# Fitting a helical minibinder to a bacterial gliding motility protein

The site on this bacterial gliding motility protein posed a mixed chemical problem. Its helices and strands presented aliphatic side chains, methionine and phenylalanine, interspersed with histidines, an asparagine and several acids. A 66-residue minibinder had to cover the nonpolar surface without stranding those polar groups away from water or a partner.

Target sequence: MKYTLAHEQLNGIEEVLQKDLMELGVHCVVLIDMAGNIIADLDNGEMGHDVYTLAALAAGNFGAISAMAKIIGEDEFSLLFHKGKRENIHFSKVMNDFLLVTIFGKETSLGFLRLKVAESIGKMEKILGP

Starting binder: GPLKFTPREREIVRLFEAAIAELEAAIARAENSPRRDDLIISLLRSQLAEVRRLFRKYLAQVRRRQ

A model of the two together, with the target as the first chain:
Amino acid sequence: MKYTLAHEQLNGIEEVLQKDLMELGVHCVVLIDMAGNIIADLDNGEMGHDVYTLAALAAGNFGAISAMAKIIGEDEFSLLFHKGKRENIHFSKVMNDFLLVTIFGKETSLGFLRLKVAESIGKMEKILGP
Amino acid sequence: GPLKFTPREREIVRLFEAAIAELEAAIARAENSPRRDDLIISLLRSQLAEVRRLFRKYLAQVRRRQ
């Protein structure tokens, strides 16, 4: 298991996120580890949110609630999508080590976003390991 | 009637209650912050609602075992 990412890996991850998600028109993507450290973050320059606070809350709360769901035999599907007043948030796991957080507006279809996120994850998993 | 918990079930109840309390405190802090962020607050509220839903389901599971 790698604990340090090479520059080439980081550049590859950012290129995938840029091409597959930012060009789709999402407002922000953040890749974080399970401790809440930001591995990559891209935005459209119009973000009005504290990305670091959001990442810390997303990683900590998502992980804890998913563990509780598992204890009682529930899936985590209801945690993968949050509909806000102006913006929505989508969460996806990347391997067992990372969480991908995507913030997007009403102009982006959740169904289409989920397809592009799955494609992005496949590419990122190839970059991250073995 | 009132629920009776095994020691393991009581441990799980305490975990749910602690998570609820922590989320309630986080929401209060976020609502009182000078840098109030409605997206963060709505996310916390959604997470609190989810923990409460899971807790109710867990308590129903315990009830069915009695």
């Amino acid at each position: 298991m790698k604990y340090t990412l090479a520059h080439e890996q980081l550049n590859g991850i950012e290129e995938v996120l840029q091409k597959d998600l930012m060009e789709l028109g999402v407002h922000c993507v953040v890749l974080i580890d399970m401790a809440g450290n930001i591995i990559a973050d891209l935005d459209n320059g119009e973000m009005g949110h504290d990305v670091y606070t959001l990442a810390a809350l997303a990683a900590g709360n998502f992980g804890a609630i998913s563990a509780m769901a598992k204890i009682i035999g529930e899936d985590e599907f209801s945690l993968l999508f949050h509909k806000g007043k102006r913006e929505n948030i989508h969460f996806s796991k990347v391997m067992n080590d990372f969480l991908l957080v995507t913030i997007f507006g009403k102009e982006t279809s959740l169904g289409f976003l989920r397809l592009k996120v799955a494609e992005s994850i496949g590419k990122m998993e190839k970059i991250l390991g073995p | 009637g009132p629920l009776k918990f095994t020691p393991r079930e009581r441990e799980i109840v305490r975990l749910f209650e602690a998570a609820i309390a922590e989320l309630e405190a986080a929401i209060a802090r976020a609502e009182n912050s000078p840098r109030r962020d409605d997206l963060i607050i709505s996310l916390l509220r959604s997470q609190l609602a989810e923990v409460r839903r899971l807790f109710r389901k867990y308590l129903a599971q315990v009830r069915r075992r009695q």

Every effect on binding described here was computed rather than measured, as was every structure.

At the start, the binder's second helix made most of the contacts. Its L43 lay against target H82 and F91, its Q47 hydrogen-bonded to target N61, and its R53 and K57 formed salt bridges with target E74. The first helix added packing against target M68, I71 and I72. Each mutant was made from, and compared with, the best design so far, called the incumbent.

## L15Y + L54V

Predicted binding was greatly reduced by L15Y + L54V. On the first helix, Y15 packed against target M68 and I71, where leucine had only grazed M68. On the second, V54 kept target I72 and reached M68 but gave up A69 and E74. Binder F16 and A19 also lost contacts. These losses may have outweighed the tyrosine's gains, though the two mutations could not be separated.

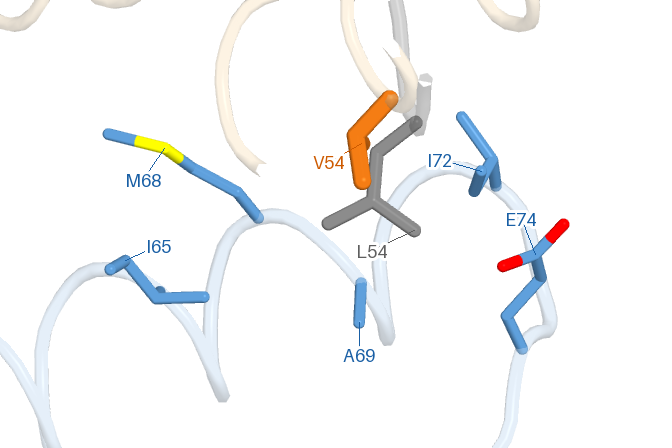
L54V beside target M68, A69, I72 and E74, with the old side chain gray, the new one orange and target residues blue. The close-ups each come from a single predicted structure, whose polar contacts are dashed; the discussion ignores those that don't recur across predictions.

## L43W

L43W improved predicted binding, and this mutant became the incumbent. Leucine, on the second helix, had touched target H82 and F91. Tryptophan kept both, along with the backbone hydrogen bond to H82, and extended to target L54, L57, A58 and I89. The broad indole apparently filled a space between the target's helix and strands that leucine could not span.

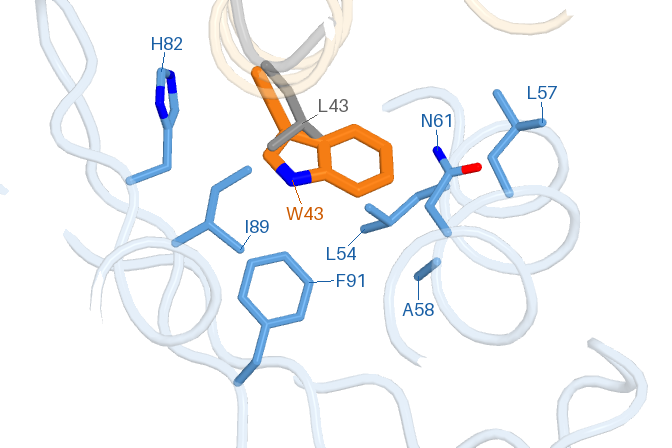
L43W among target L54, L57, A58, H82, I89 and F91.

## E50V + V51E

With E50V + V51E, predicted affinity was far lower. Binder E50 had hydrogen-bonded to target S78, and binder V51 had rested on target I65. The mutant could not be placed reliably, so its contacts were unknown. Plausibly, the swap removed a polar partner while pointing a carboxylate at a hydrophobic surface.

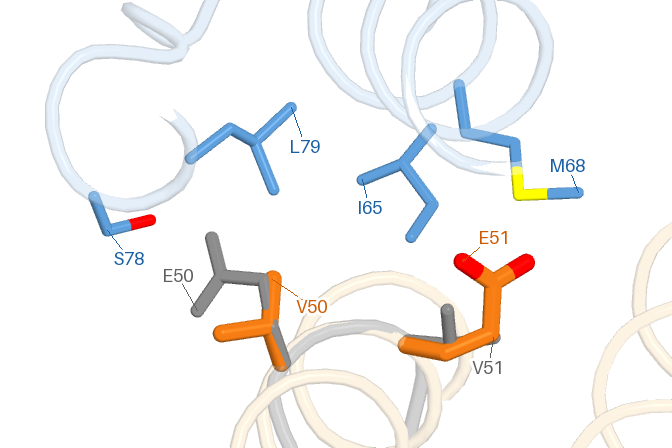
E50V + V51E laid onto the incumbent's pose, near target I65, M68, S78 and L79.

## D37S + L54A

D37S + L54A was expected to reduce affinity sharply. In the binder's loop, D37 had hydrogen-bonded to target H49 and the backbone of D50, whereas serine held no lasting contact. Binder A54 touched target F77 in place of M68, A69 and I72. Shortening both side chains probably loosened opposite ends of the interface.

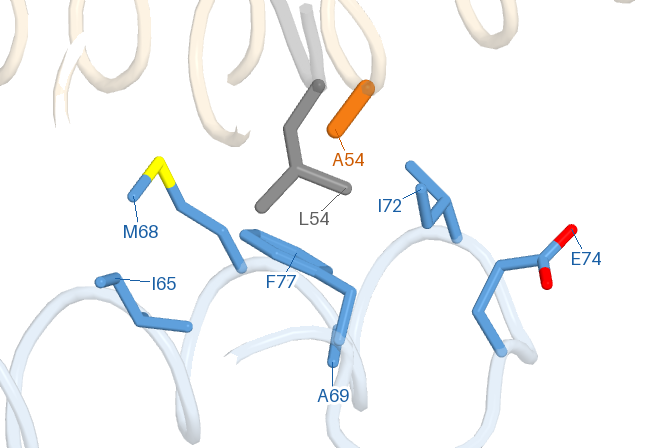
L54A with target M68, A69, I72 and F77.

## W43I + S46R

The predicted effect of W43I + S46R was strongly negative, and no dependable binding arrangement emerged. Isoleucine presumably could not match the indole's reach. Binder S46 had only brushed target H82, and a long, charged arginine there may have added crowding.

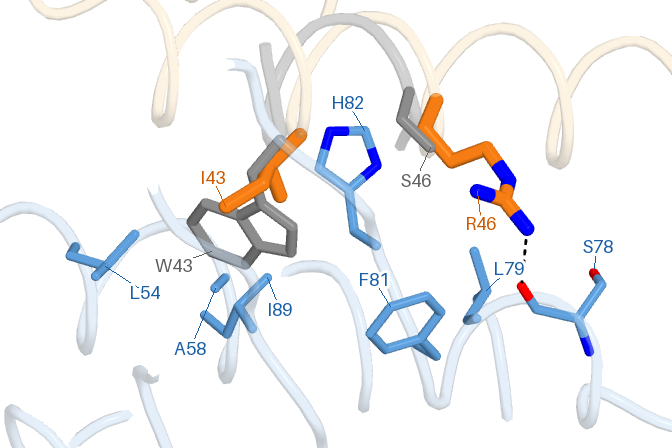
W43I + S46R near target L54, A58, S78, F81, H82 and I89.

## L39E + W43E

L39E + W43E was predicted to diminish binding severely. Binder L39 had lain against target H49, E87, I89 and I103, one helical turn from the tryptophan. The mutant's placement was uncertain, but burying carboxylates there would probably be costly, particularly beside the target's acidic E87.

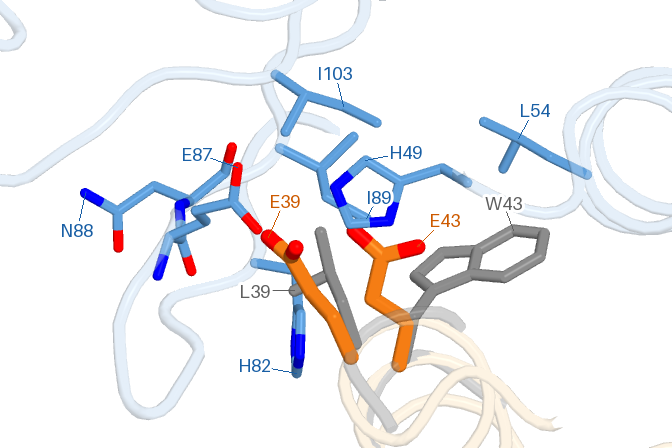
L39E + W43E laid onto the incumbent's pose, with target H49, L54, H82, E87, I89 and I103.

## L15F + W43L

Predicted affinity was lower for L15F + W43L. Binder F15 turned a marginal contact into packing against target M68 and I71. However, leucine at binder position 43 withdrew from target L54, L57, A58 and I89. Whatever the phenyl ring offered seemed too little to replace the indole.

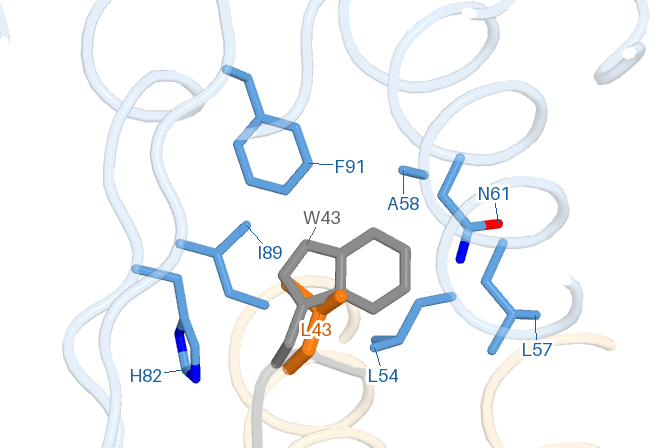
W43L beside target L54, L57, A58, H82, I89 and F91.

## A26D + R53N

A26D + R53N left predicted binding essentially unchanged, and the incumbent stayed. On the first helix, D26 touched target L57 as alanine had. On the second, N53 lost the salt bridge to target E74, but binder E50 also ceased to sit near that like charge. The two changes may have cancelled, or the bridge may have contributed little.

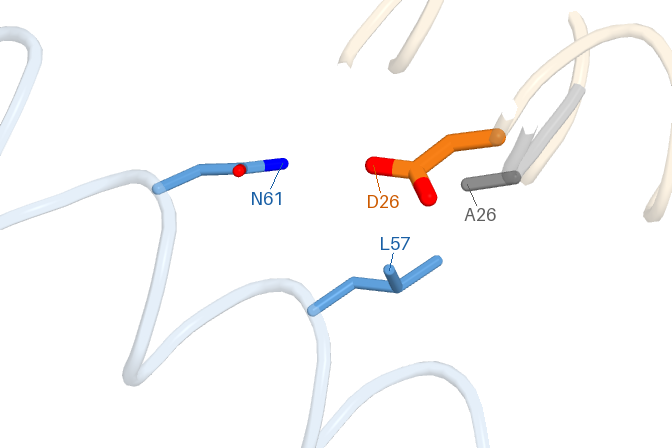
A26D next to target L57 and N61.

## S42A + Q61H

S42A + Q61H reduced predicted binding. Alanine could not make serine's hydrogen bond to target H82, and the backbone bond from binder W43 to that histidine disappeared too. Farther along the second helix, H61 lost glutamine's packing and hydrogen bond with target I72. Either set of losses could have explained the result.

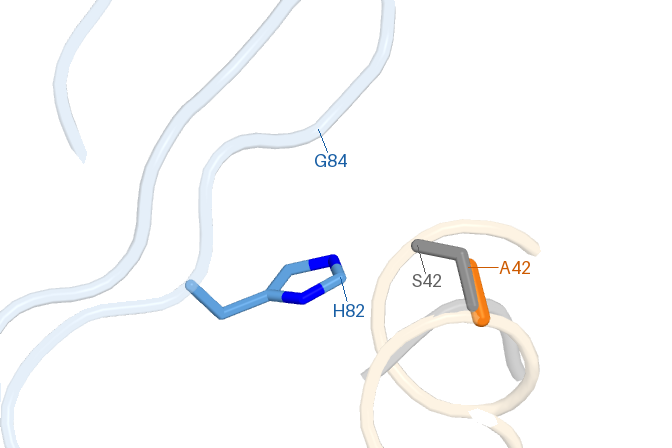
S42A near target H82 and G84.

## L15F + P34G

L15F + P34G was expected to enhance affinity, and both mutations joined W43 in the incumbent. Binder F15 covered target A64, A67 and M68, where the small alanines probably left room for a flat ring. Neither proline nor glycine at binder position 34 held a target contact, although a more flexible loop may have helped binder D37 settle against target D50. Neither mutation could be credited alone.

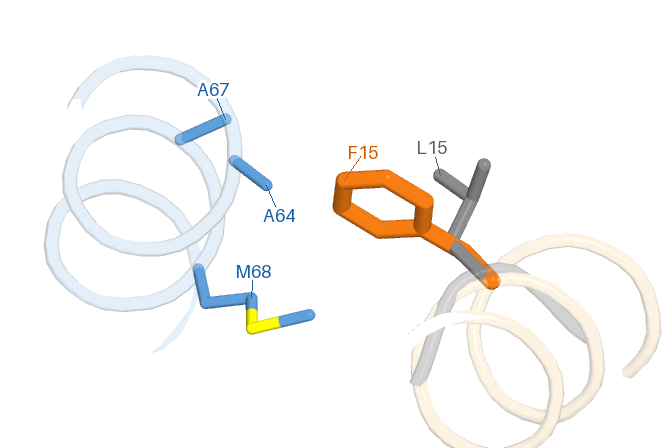
L15F against target A64, A67 and M68.

## F15L + W43L

The double reversion F15L + W43L made predicted affinity much lower. Binder L15 merely skimmed target M68, and binder L43 fell short of target L54, L57 and A58. Binder D37 also let go of target D50. The remaining mutation, P34G, evidently could not sustain the gains without the rings.

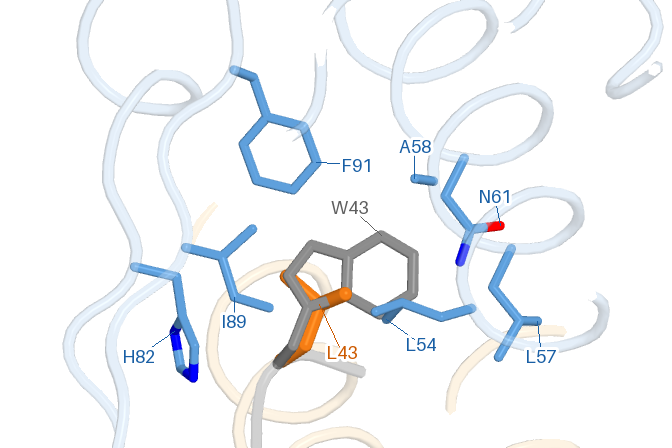
W43L with target L54, L57, A58, H82, I89 and F91.

## F15I + L44V

F15I + L44V had a negative predicted effect. Isoleucine lost the ring's coverage of target A64 and A67 and scarcely reached M68. On the second helix, valine nearly lost leucine's contact with target L57, while binder Q47 lost its hydrogen bond to target N61. Both replacements were hydrophobic, suggesting that reach and shape mattered as well.

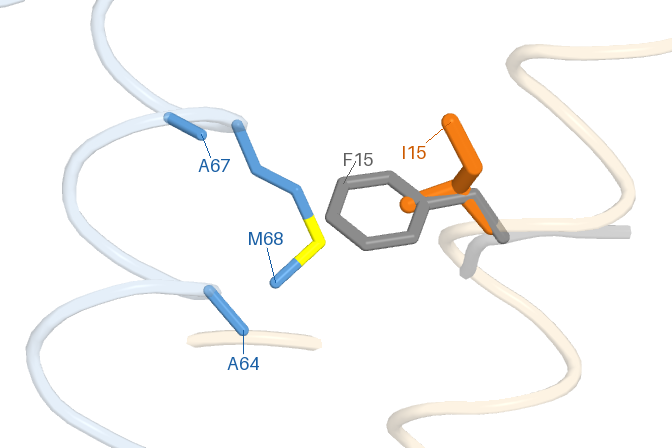
F15I beside target A64, A67 and M68.

## L39K + E50K

Predicted binding was drastically reduced with L39K + E50K, and the mutant had no trustworthy placement. Lysine at binder position 50 might have relieved repulsion from target E74, but it replaced the hydrogen-bond partner of target S78. Binder position 39 had now fared poorly with either charge, consistent with its facing target I89 and I103, though both tests included another mutation.

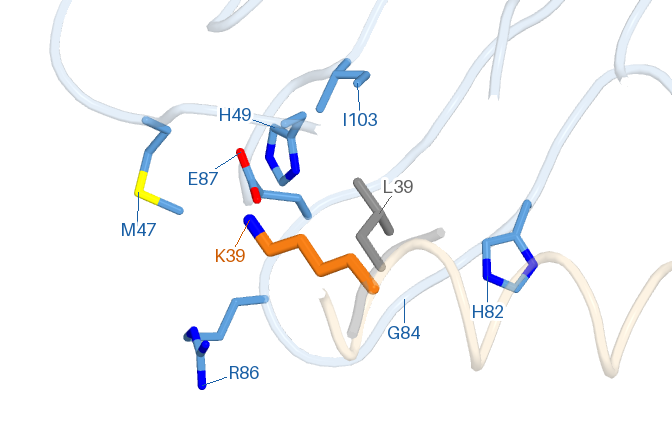
L39K laid onto the incumbent's pose, near target H49, H82, R86, E87 and I103.

## A18S + W43L

A18S + W43L was predicted to diminish binding greatly. Position 18 on the first helix made no persistent target contact as either residue. Binder L43 retained target H82 and F91 but lost the rest of the indole's packing, making it the likelier cause.

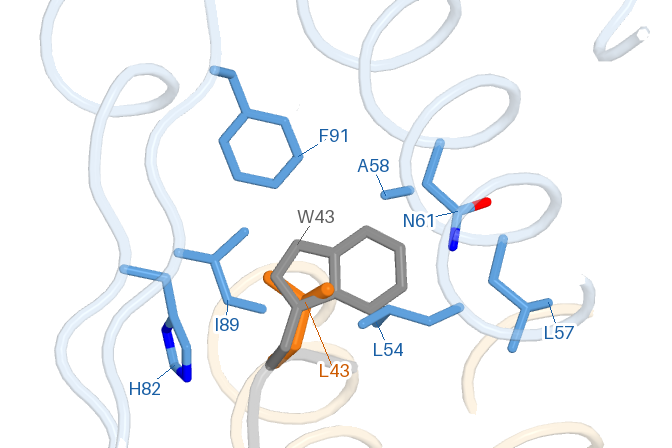
W43L amid target L54, L57, A58, H82, I89 and F91.

## A19F + L54Y

Predicted affinity was higher with A19F + L54Y, which became the incumbent. Binder A19 had hardly reached target M68, whereas phenylalanine spread over N61, A64, I65 and M68. Binder Y54 kept target M68 and I72 and added I65 and A69. The rings approached the same target helix from both binder helices, probably burying it more fully, though their separate contributions were unresolved.

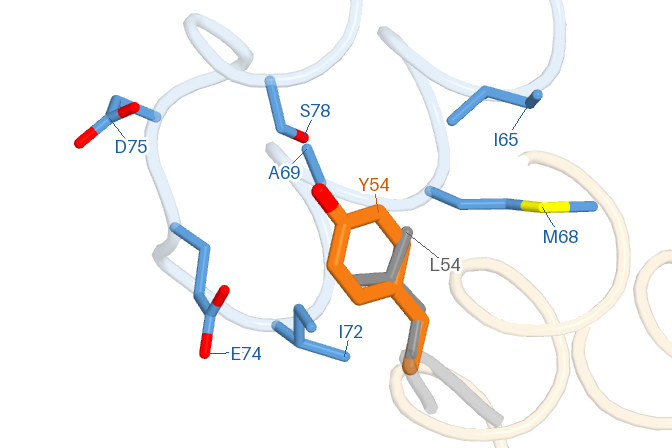
L54Y against target I65, M68, A69 and I72.

## F16Y + D37Y

F16Y + D37Y was expected to reduce affinity substantially. Binder Y16 kept its packing on target M68 and added a hydrogen bond to that residue's backbone. Binder Y37 still touched target D50 but lost aspartate's hydrogen bonds, and binder E50 lost its bond to target S78. A new salt bridge from binder D38 to target R86 did not make up the difference. As with D37S, disrupted loop hydrogen bonding was a plausible cause.

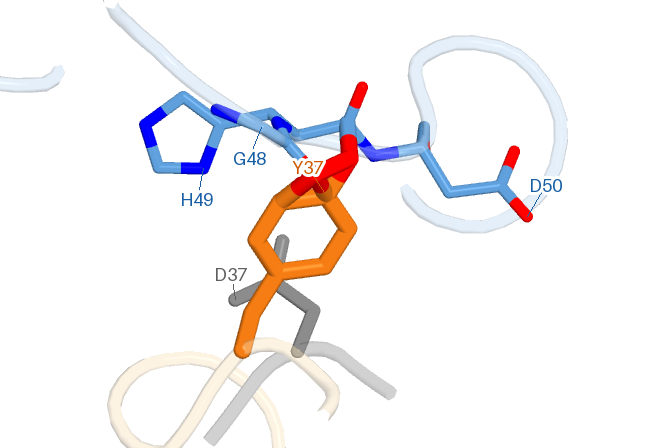
D37Y beside target G48, H49 and D50.

## I12T

Predicted binding was about the same with I12T, which was not carried forward. Threonine packed against target I71 as isoleucine had, suggesting that a smaller, more polar side chain sufficed at this spot on the first helix.

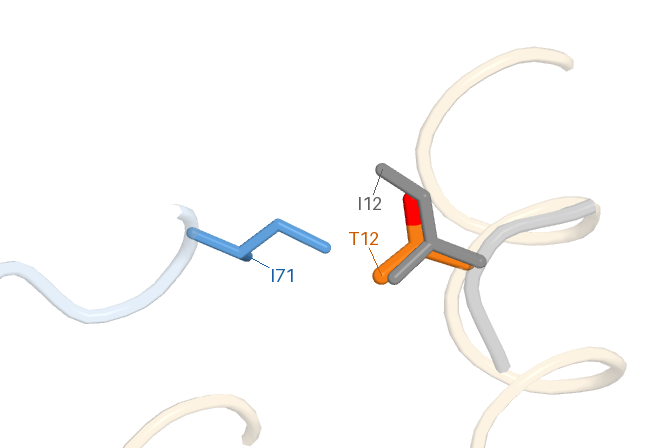
I12T next to target I71.

## V51Y

For V51Y, the predicted effect was negative. Tyrosine kept valine's contacts with target I65 and M68, added A64 and hydrogen-bonded to N61. Meanwhile, binder F15 lost target A64 and M68, and binder F19 lost target N61. The new ring appeared to compete for surface that its neighbors already covered.

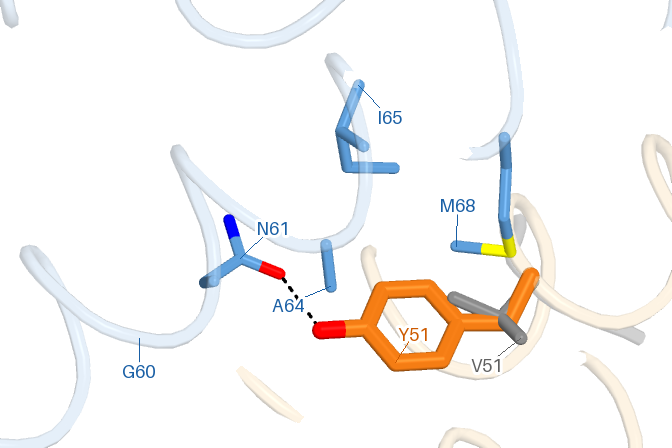
V51Y among target N61, A64, I65 and M68.

## W43L + Y54L

W43L + Y54L left predicted affinity far lower. Binder L43 again missed target L54, L57 and A58. At binder position 54, leucine lost target I65, while binder F15 slipped off target A67. Thinner packing in both hydrophobic regions probably accounted for the drop.

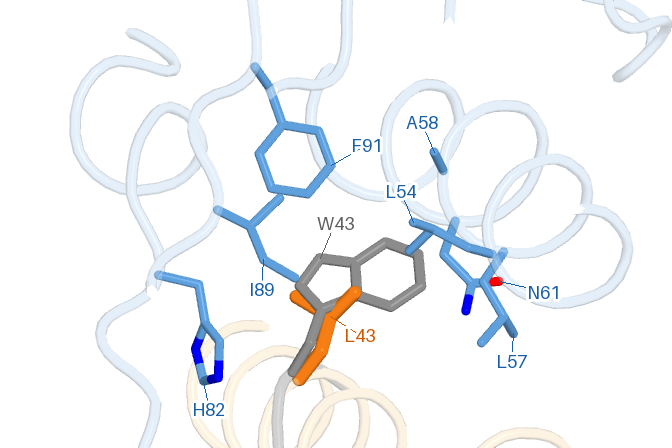
W43L near target L54, L57, A58, H82, I89 and F91.

## L15F + A19F + P34G + L43W + L54Y

The best design overall carried these five mutations. Its predicted binding was greatly improved over the start, and its interface was modelled with confidence.

Final binder: GPLKFTPREREIVRFFEAFIAELEAAIARAENSGRRDDLIISWLRSQLAEVRRYFRKYLAQVRRRQ

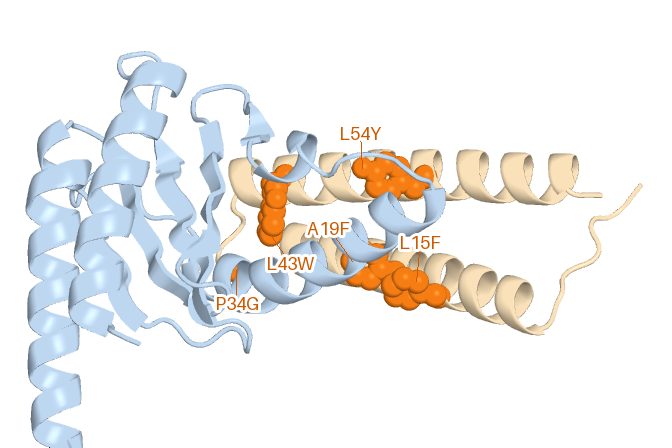
The whole final complex, with the target pale blue, the binder pale orange and side chains that differ from the start as orange spheres.

The predictions most clearly favored tryptophan at binder position 43, spanning the target's helix and strands. This was the only gain isolated by a single mutation. They also favored aromatic rings at binder positions 15, 19 and 54 around target M68, with a compact valine at 51 leaving them room.

Paired mutations suggested keeping leucines at binder positions 39 and 44, along with the hydrogen-bonding side chains of binder D37, S42, E50 and Q61. Binder positions 12, 26 and 53 tolerated the polar replacements tried. The predictions disfavored shrinking the main packing residues, placing charges at binder positions 39, 43 or 51, and adding bulk that displaced a neighbor. Overall, they favored a binder that filled the open hydrophobic surface with rings while preserving the hydrogen bonds around it.